User: How does a nanobody grip a surface of strands and loops where greasy side chains, bare glycine backbone and charges lie side by side? My target is a GrlR family regulatory protein from Serratia.

Target: MQNGLYAVVFSGVSDFGGGVVSVTDNSVNGGDAICFYQGRIEQSLGQMKLRLAVKKYNPNGATIFGNINEFTLDLTGDDKGNGNYEFKGAITGHPQAVIVINAKRVSHLI

Starting nanobody: QVQLVESGGGLVQAGGSLRLSCAASGLTLSLYINGWFRQAPGKEREFVAAIIGDDLTVYADSVKGRFTISRDNSKNTQYLQMNSLKPEDTAVYYCAAIPFLYSGSDKDRAYWGQGTQVTVSS

Expert: It has to cover the nonpolar patches while finding partners for the polar groups it buries. All structures and binding outcomes here are computed, not measured. Numbering is sequential along each chain, without an antibody scheme. Each mutant is compared with the parent, the best design so far.

User: Explain what S to A at position 103 does to binding.

Expert: It is predicted to impair binding. The binder's S103, in CDR3, hydrogen bonds to target D32 and rests against I34. Alanine lacks the hydroxyl and only grazes target I34 and A62. Binder Y102 and S105 also lose hydrogen bonds, suggesting that the serine steadies the loop. It stays.

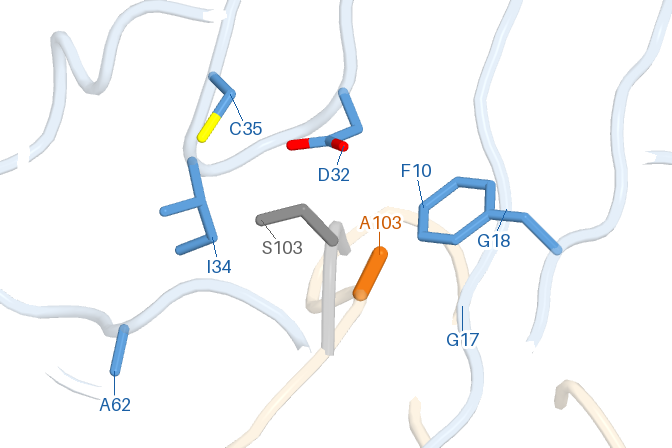
S to A at position 103 near target D32, I34 and A62, with the old side chain gray, the new one orange and target residues blue. The close-ups each come from a single predicted structure, whose polar contacts are dashed; the text follows the consensus of the predictions, so the two can differ.

User: Which way does affinity move with I to P at position 52 plus D to S at position 55?

Expert: Sharply downward, in the prediction. In the parent's CDR2, I52 touches target V9 and D55 forms a salt bridge with target K104. The mutant cannot be placed reliably. Proline may distort the backbone, and serine removes a charge, but their effects cannot be separated. Neither is kept.

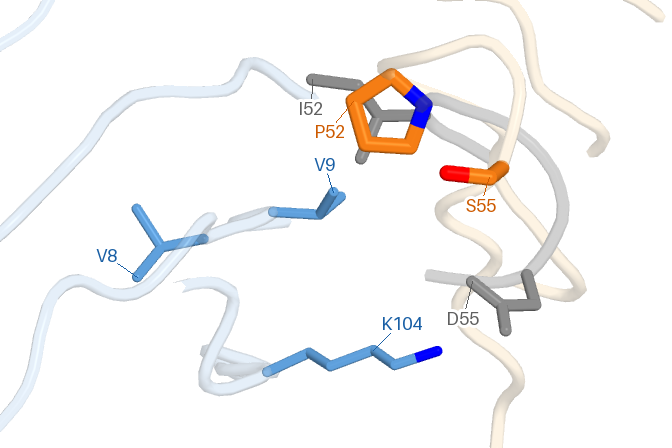
I to P at position 52 and D to S at position 55, with target V8, V9 and K104.

User: Does I to N at position 52 make the association less stable?

Expert: No, the modelled association becomes far more stable. Asparagine touches target V9 just as isoleucine does, so the gain seems indirect, perhaps from a reshaped CDR2 turn. Binder D54 takes over the salt bridge to target K104 from D55 and adds a backbone hydrogen bond, while binder R109 reaches the backbone of target N60. This mutant becomes the parent.

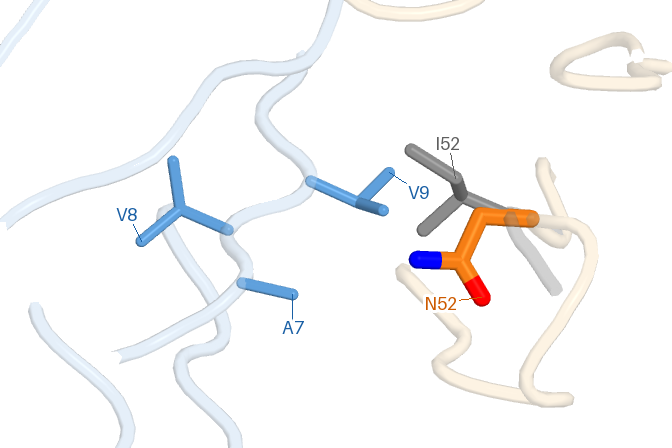
I to N at position 52, with target A7, V8 and V9.

User: Sort L to F at position 56 plus S to R at position 103: stronger binder, weaker binder or no change?

Expert: A much weaker predicted binder. In CDR2, phenylalanine keeps leucine's contacts with target V8, V9 and N102 through K104, and adds A7. Arginine, however, finds no lasting partner in place of target D32. The binder shifts, and its framework F47 loses hold of target V13 and F16. Either larger side chain could be responsible, and both are dropped.

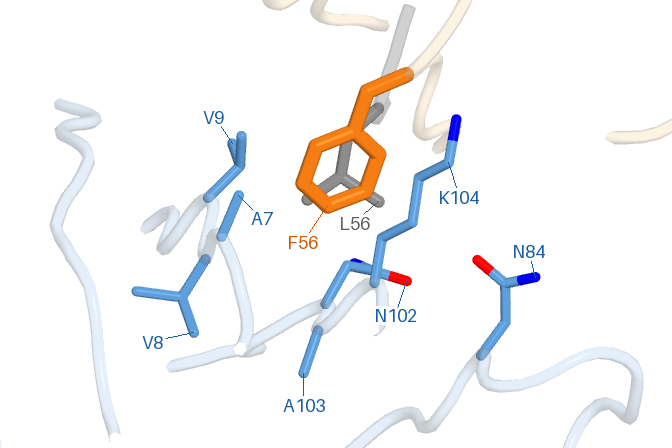
L to F at position 56, with target A7, V9, N102 and K104.

User: Quick question: does S to L at position 103 improve binding?

Expert: No, predicted binding is far worse. The parent's serine fits against target F10 and bonds to D32, whereas the mutant has no trustworthy placement. With alanine also unfavorable, this spot appears to need a small hydrogen bond donor.

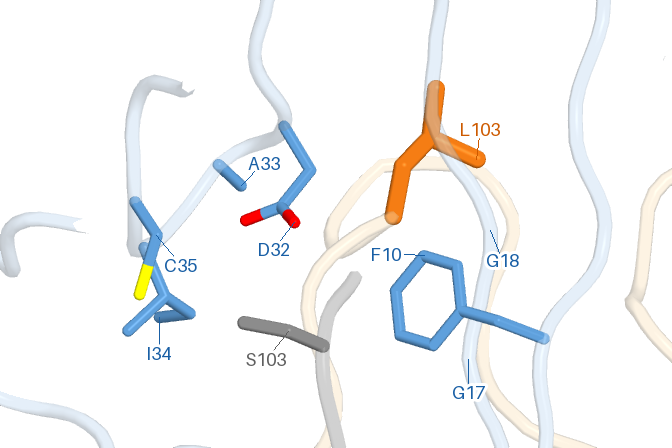
S to L at position 103, laid onto the parent's pose, with target F10, D32 and I34.

User: What does L to I at position 56 do?

Expert: It weakens modelled binding. Isoleucine keeps target V9, N102 and K104 and gains A7, but loses V8 and A103. Branching nearer the backbone probably fits these strands less well, so leucine stays.

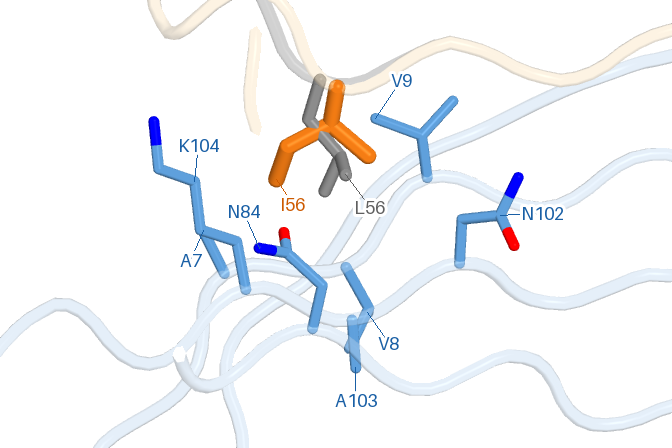
L to I at position 56, with target V8, V9, N102 and A103.

User: Where does affinity go with I to E at position 98 plus R to K at position 109?

Expert: Predicted affinity falls steeply. Both positions are in CDR3. Glutamate still touches target F16, as isoleucine does, but brings a negative charge near target D15. Lysine loses arginine's hydrogen bond to the backbone of target N60. Both could cost something, and neither is kept.

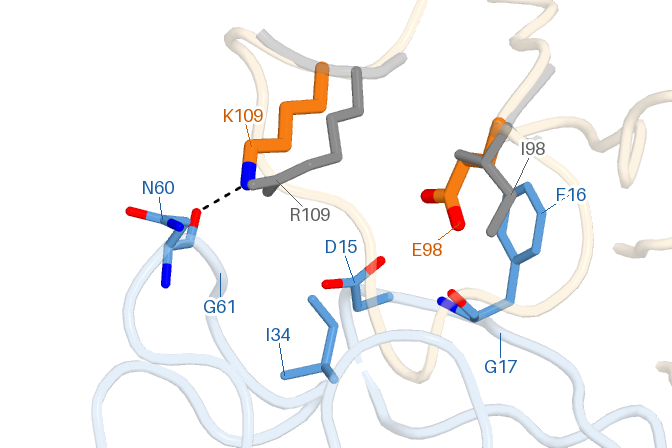
I to E at position 98 and R to K at position 109, with target D15, F16 and N60.

User: Do L to F at position 56 and T to D at position 57 destabilize the complex?

Expert: Yes, the computed complex is much less stable. Phenylalanine again adds target A7, but position 57 loses its backbone hydrogen bond to target N102. The binder shifts, with the same losses at its F47 as before. That recurrence casts suspicion on the bulky ring, though it is never tried alone. The parent stands.

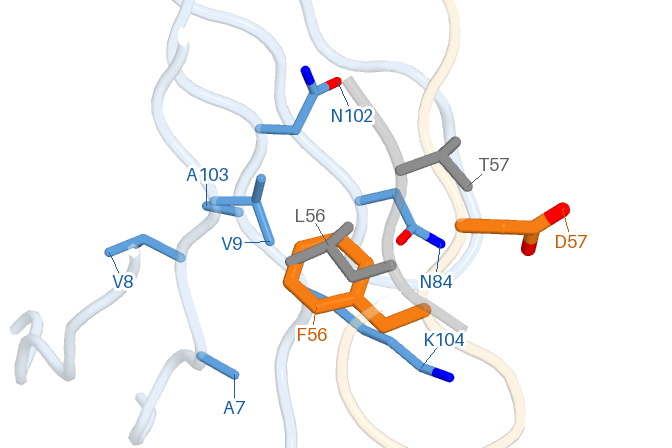
L to F at position 56 and T to D at position 57, with target V9, N102 and K104.

User: Is Y to H at position 102 stronger, weaker or no change?

Expert: Essentially no change is predicted. Histidine gives up target A33 but keeps I34 and the backbone hydrogen bond to target G18. That bond needs no particular side chain, which may explain the tolerance. Tyrosine stays.

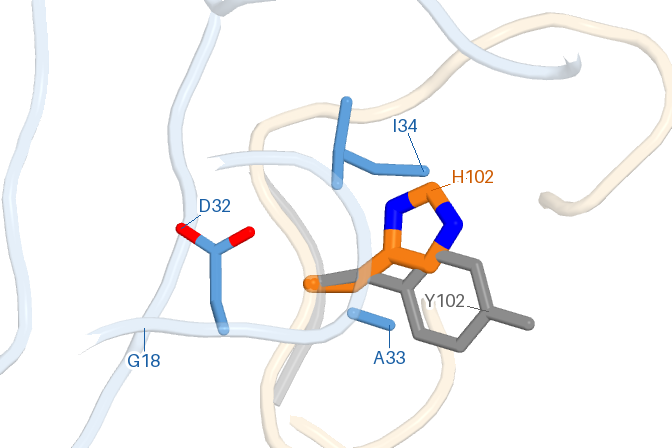
Y to H at position 102, with target G18, A33 and I34.

User: Does I to Q at position 98 help?

Expert: No, expected binding is far worse. Glutamine keeps touching target F16 and even hydrogen bonds to its backbone, while binder Y102 and S103 lose some packing. The extra bond probably cannot repay putting a polar amide against an aromatic ring, so isoleucine remains.

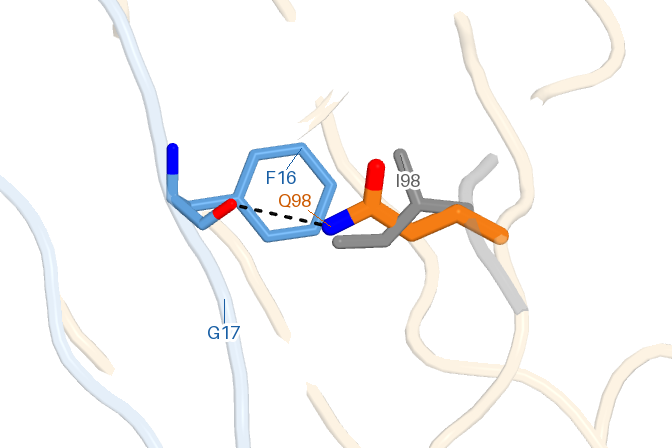
I to Q at position 98, with target F16 and G17.

User: Explain the effect of G to R at position 35.

Expert: It severely impairs predicted binding. This CDR1 glycine only brushes target F16, and with arginine no dependable complex emerges. The absence of a side chain may be what leaves room for the ring. Glycine stays.

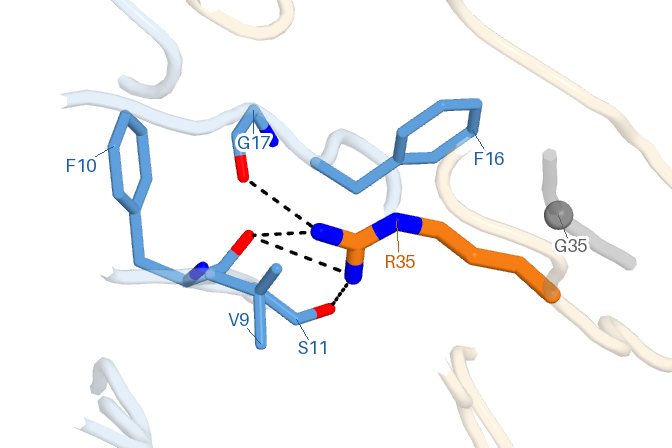
G to R at position 35, with target V9, S11 and F16.

User: Which direction does affinity take with F to Y at position 100?

Expert: Downward, according to the model. Neither ring at this CDR3 position holds a steady contact with the target, so the contacts do not explain the loss. The parent keeps phenylalanine.

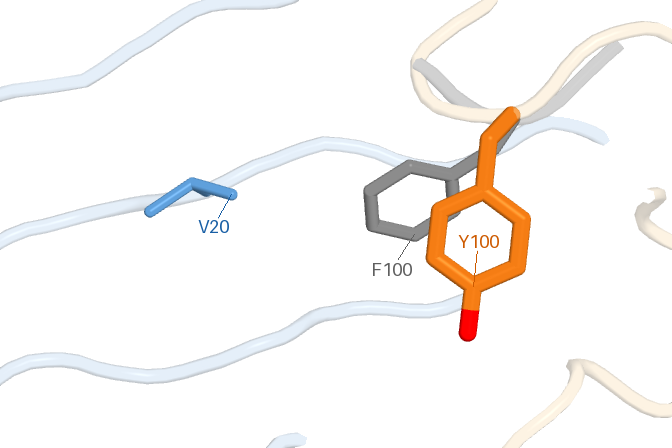
F to Y at position 100, with target V20.

User: Is the association less stable with G to N at position 104?

Expert: Yes, it is predicted to be much less stable. The binder's glycine pairs backbone to backbone with target F16, while asparagine merely skims target N60. Binder L101 and Y102 also lose their backbone bonds to target A33 and G18. CDR3 probably needs a shape or close approach that glycine allows, so it is retained.

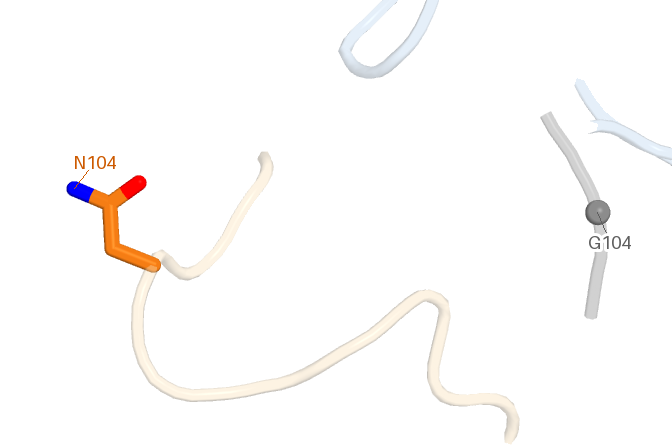
G to N at position 104, with the parent laid onto the new pose and no target residue close enough to draw.

User: Stronger, weaker or unchanged with I to L at position 33?

Expert: Stronger, in the prediction. This CDR1 residue keeps target F16 and G17 and trades G18 for V9, while binder L56 picks up target A7. Leucine's shape seems better at spanning the nonpolar side chains of V9 and F16. This mutant is the new parent.

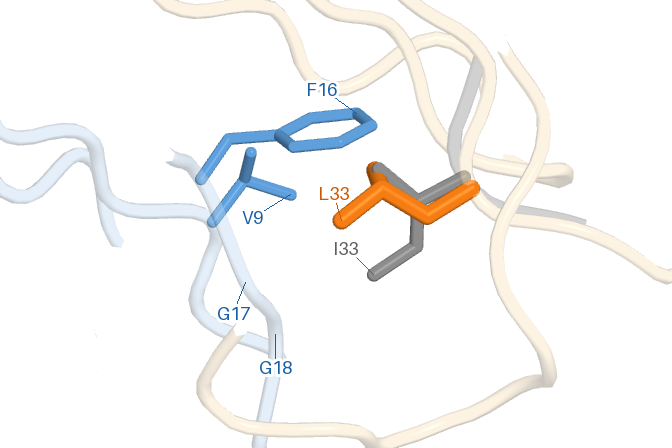
I to L at position 33, with target V9, F16, G17 and G18.

User: Does I to L at position 98 make it bind better?

Expert: No, modelled binding stays about the same. Both side chains lie against target F16. Given the glutamine result, nonpolar character seems to matter more here than branching. The parent is unchanged.

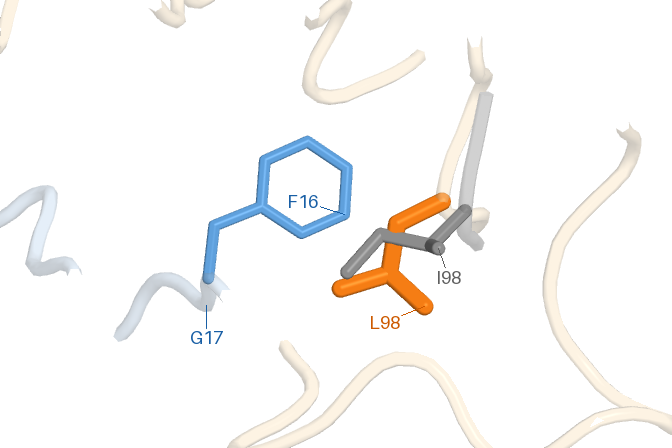
I to L at position 98, with target F16 and G17.

User: What do V to I at position 58 and I to L at position 98 do together?

Expert: They enhance predicted binding. The binder's I58, in CDR2, keeps target V9 and V100, leaves S11 and reaches F10 and N102. Its L98 still meets target F16. Since that mutation alone changes little, the gain likely comes from the extra carbon at position 58 filling space over the strands. Both are carried forward.

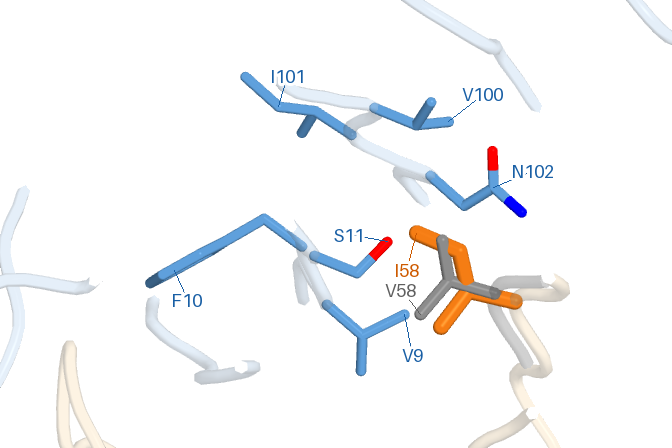
V to I at position 58, with target V9, F10, V100 and N102.

User: How does affinity move with G to I at position 35 plus T to L at position 57?

Expert: Far downward, as computed. The parent's G35 sits beside target F16 and its T57 makes a backbone hydrogen bond to target N102, but the mutant has no reliable bound arrangement. Crowding at position 35 would fit the arginine result, though leucine may contribute. Neither is kept.

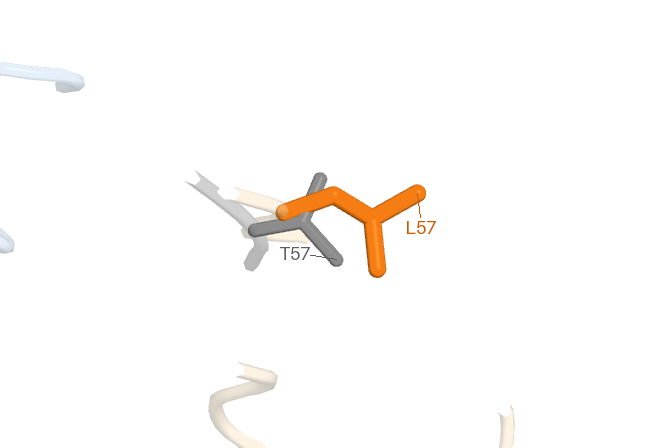
T to L at position 57, with no target residue close enough to draw.

User: Which design comes out best, and what does this target want?

Expert: The best carries I to L at position 33, I to N at 52, V to I at 58 and I to L at 98. It is predicted to bind far better than the start, with a confidently modelled interface.

Final nanobody: QVQLVESGGGLVQAGGSLRLSCAASGLTLSLYLNGWFRQAPGKEREFVAAINGDDLTIYADSVKGRFTISRDNSKNTQYLQMNSLKPEDTAVYYCAALPFLYSGSDKDRAYWGQGTQVTVSS

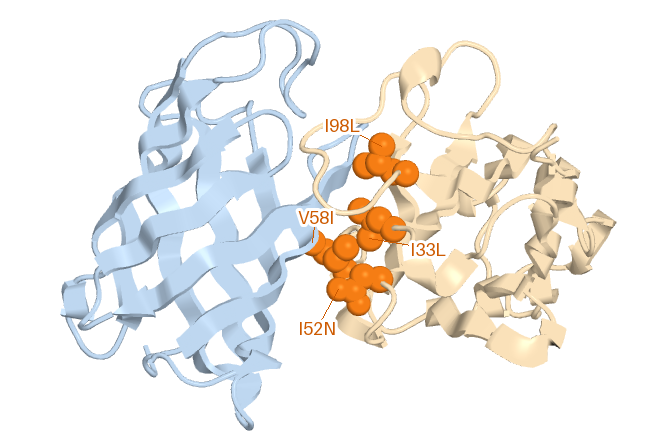
The final complex, with the target pale blue, the binder pale orange and side chains that differ from the start as orange spheres.

The predictions favor a nonpolar cradle for target F16, built from binder L33, F37, F47, A50 and leucine or isoleucine at 98, with G35 leaving room. Over the strands around target V9 and N102, they favor binder L56 and I58. They also prefer asparagine at binder position 52, with D54 then pairing with target K104.

In CDR3, they favor backbone pairing through L101 and Y102, a small hydroxyl at 103 for target D32, and glycine at 104. Histidine is tolerated at 102. The changes to avoid, on these predictions, are bulk at binder positions 35, 103 and 104, a polar side chain at 98, isoleucine or possibly phenylalanine at 56, and tyrosine at 100.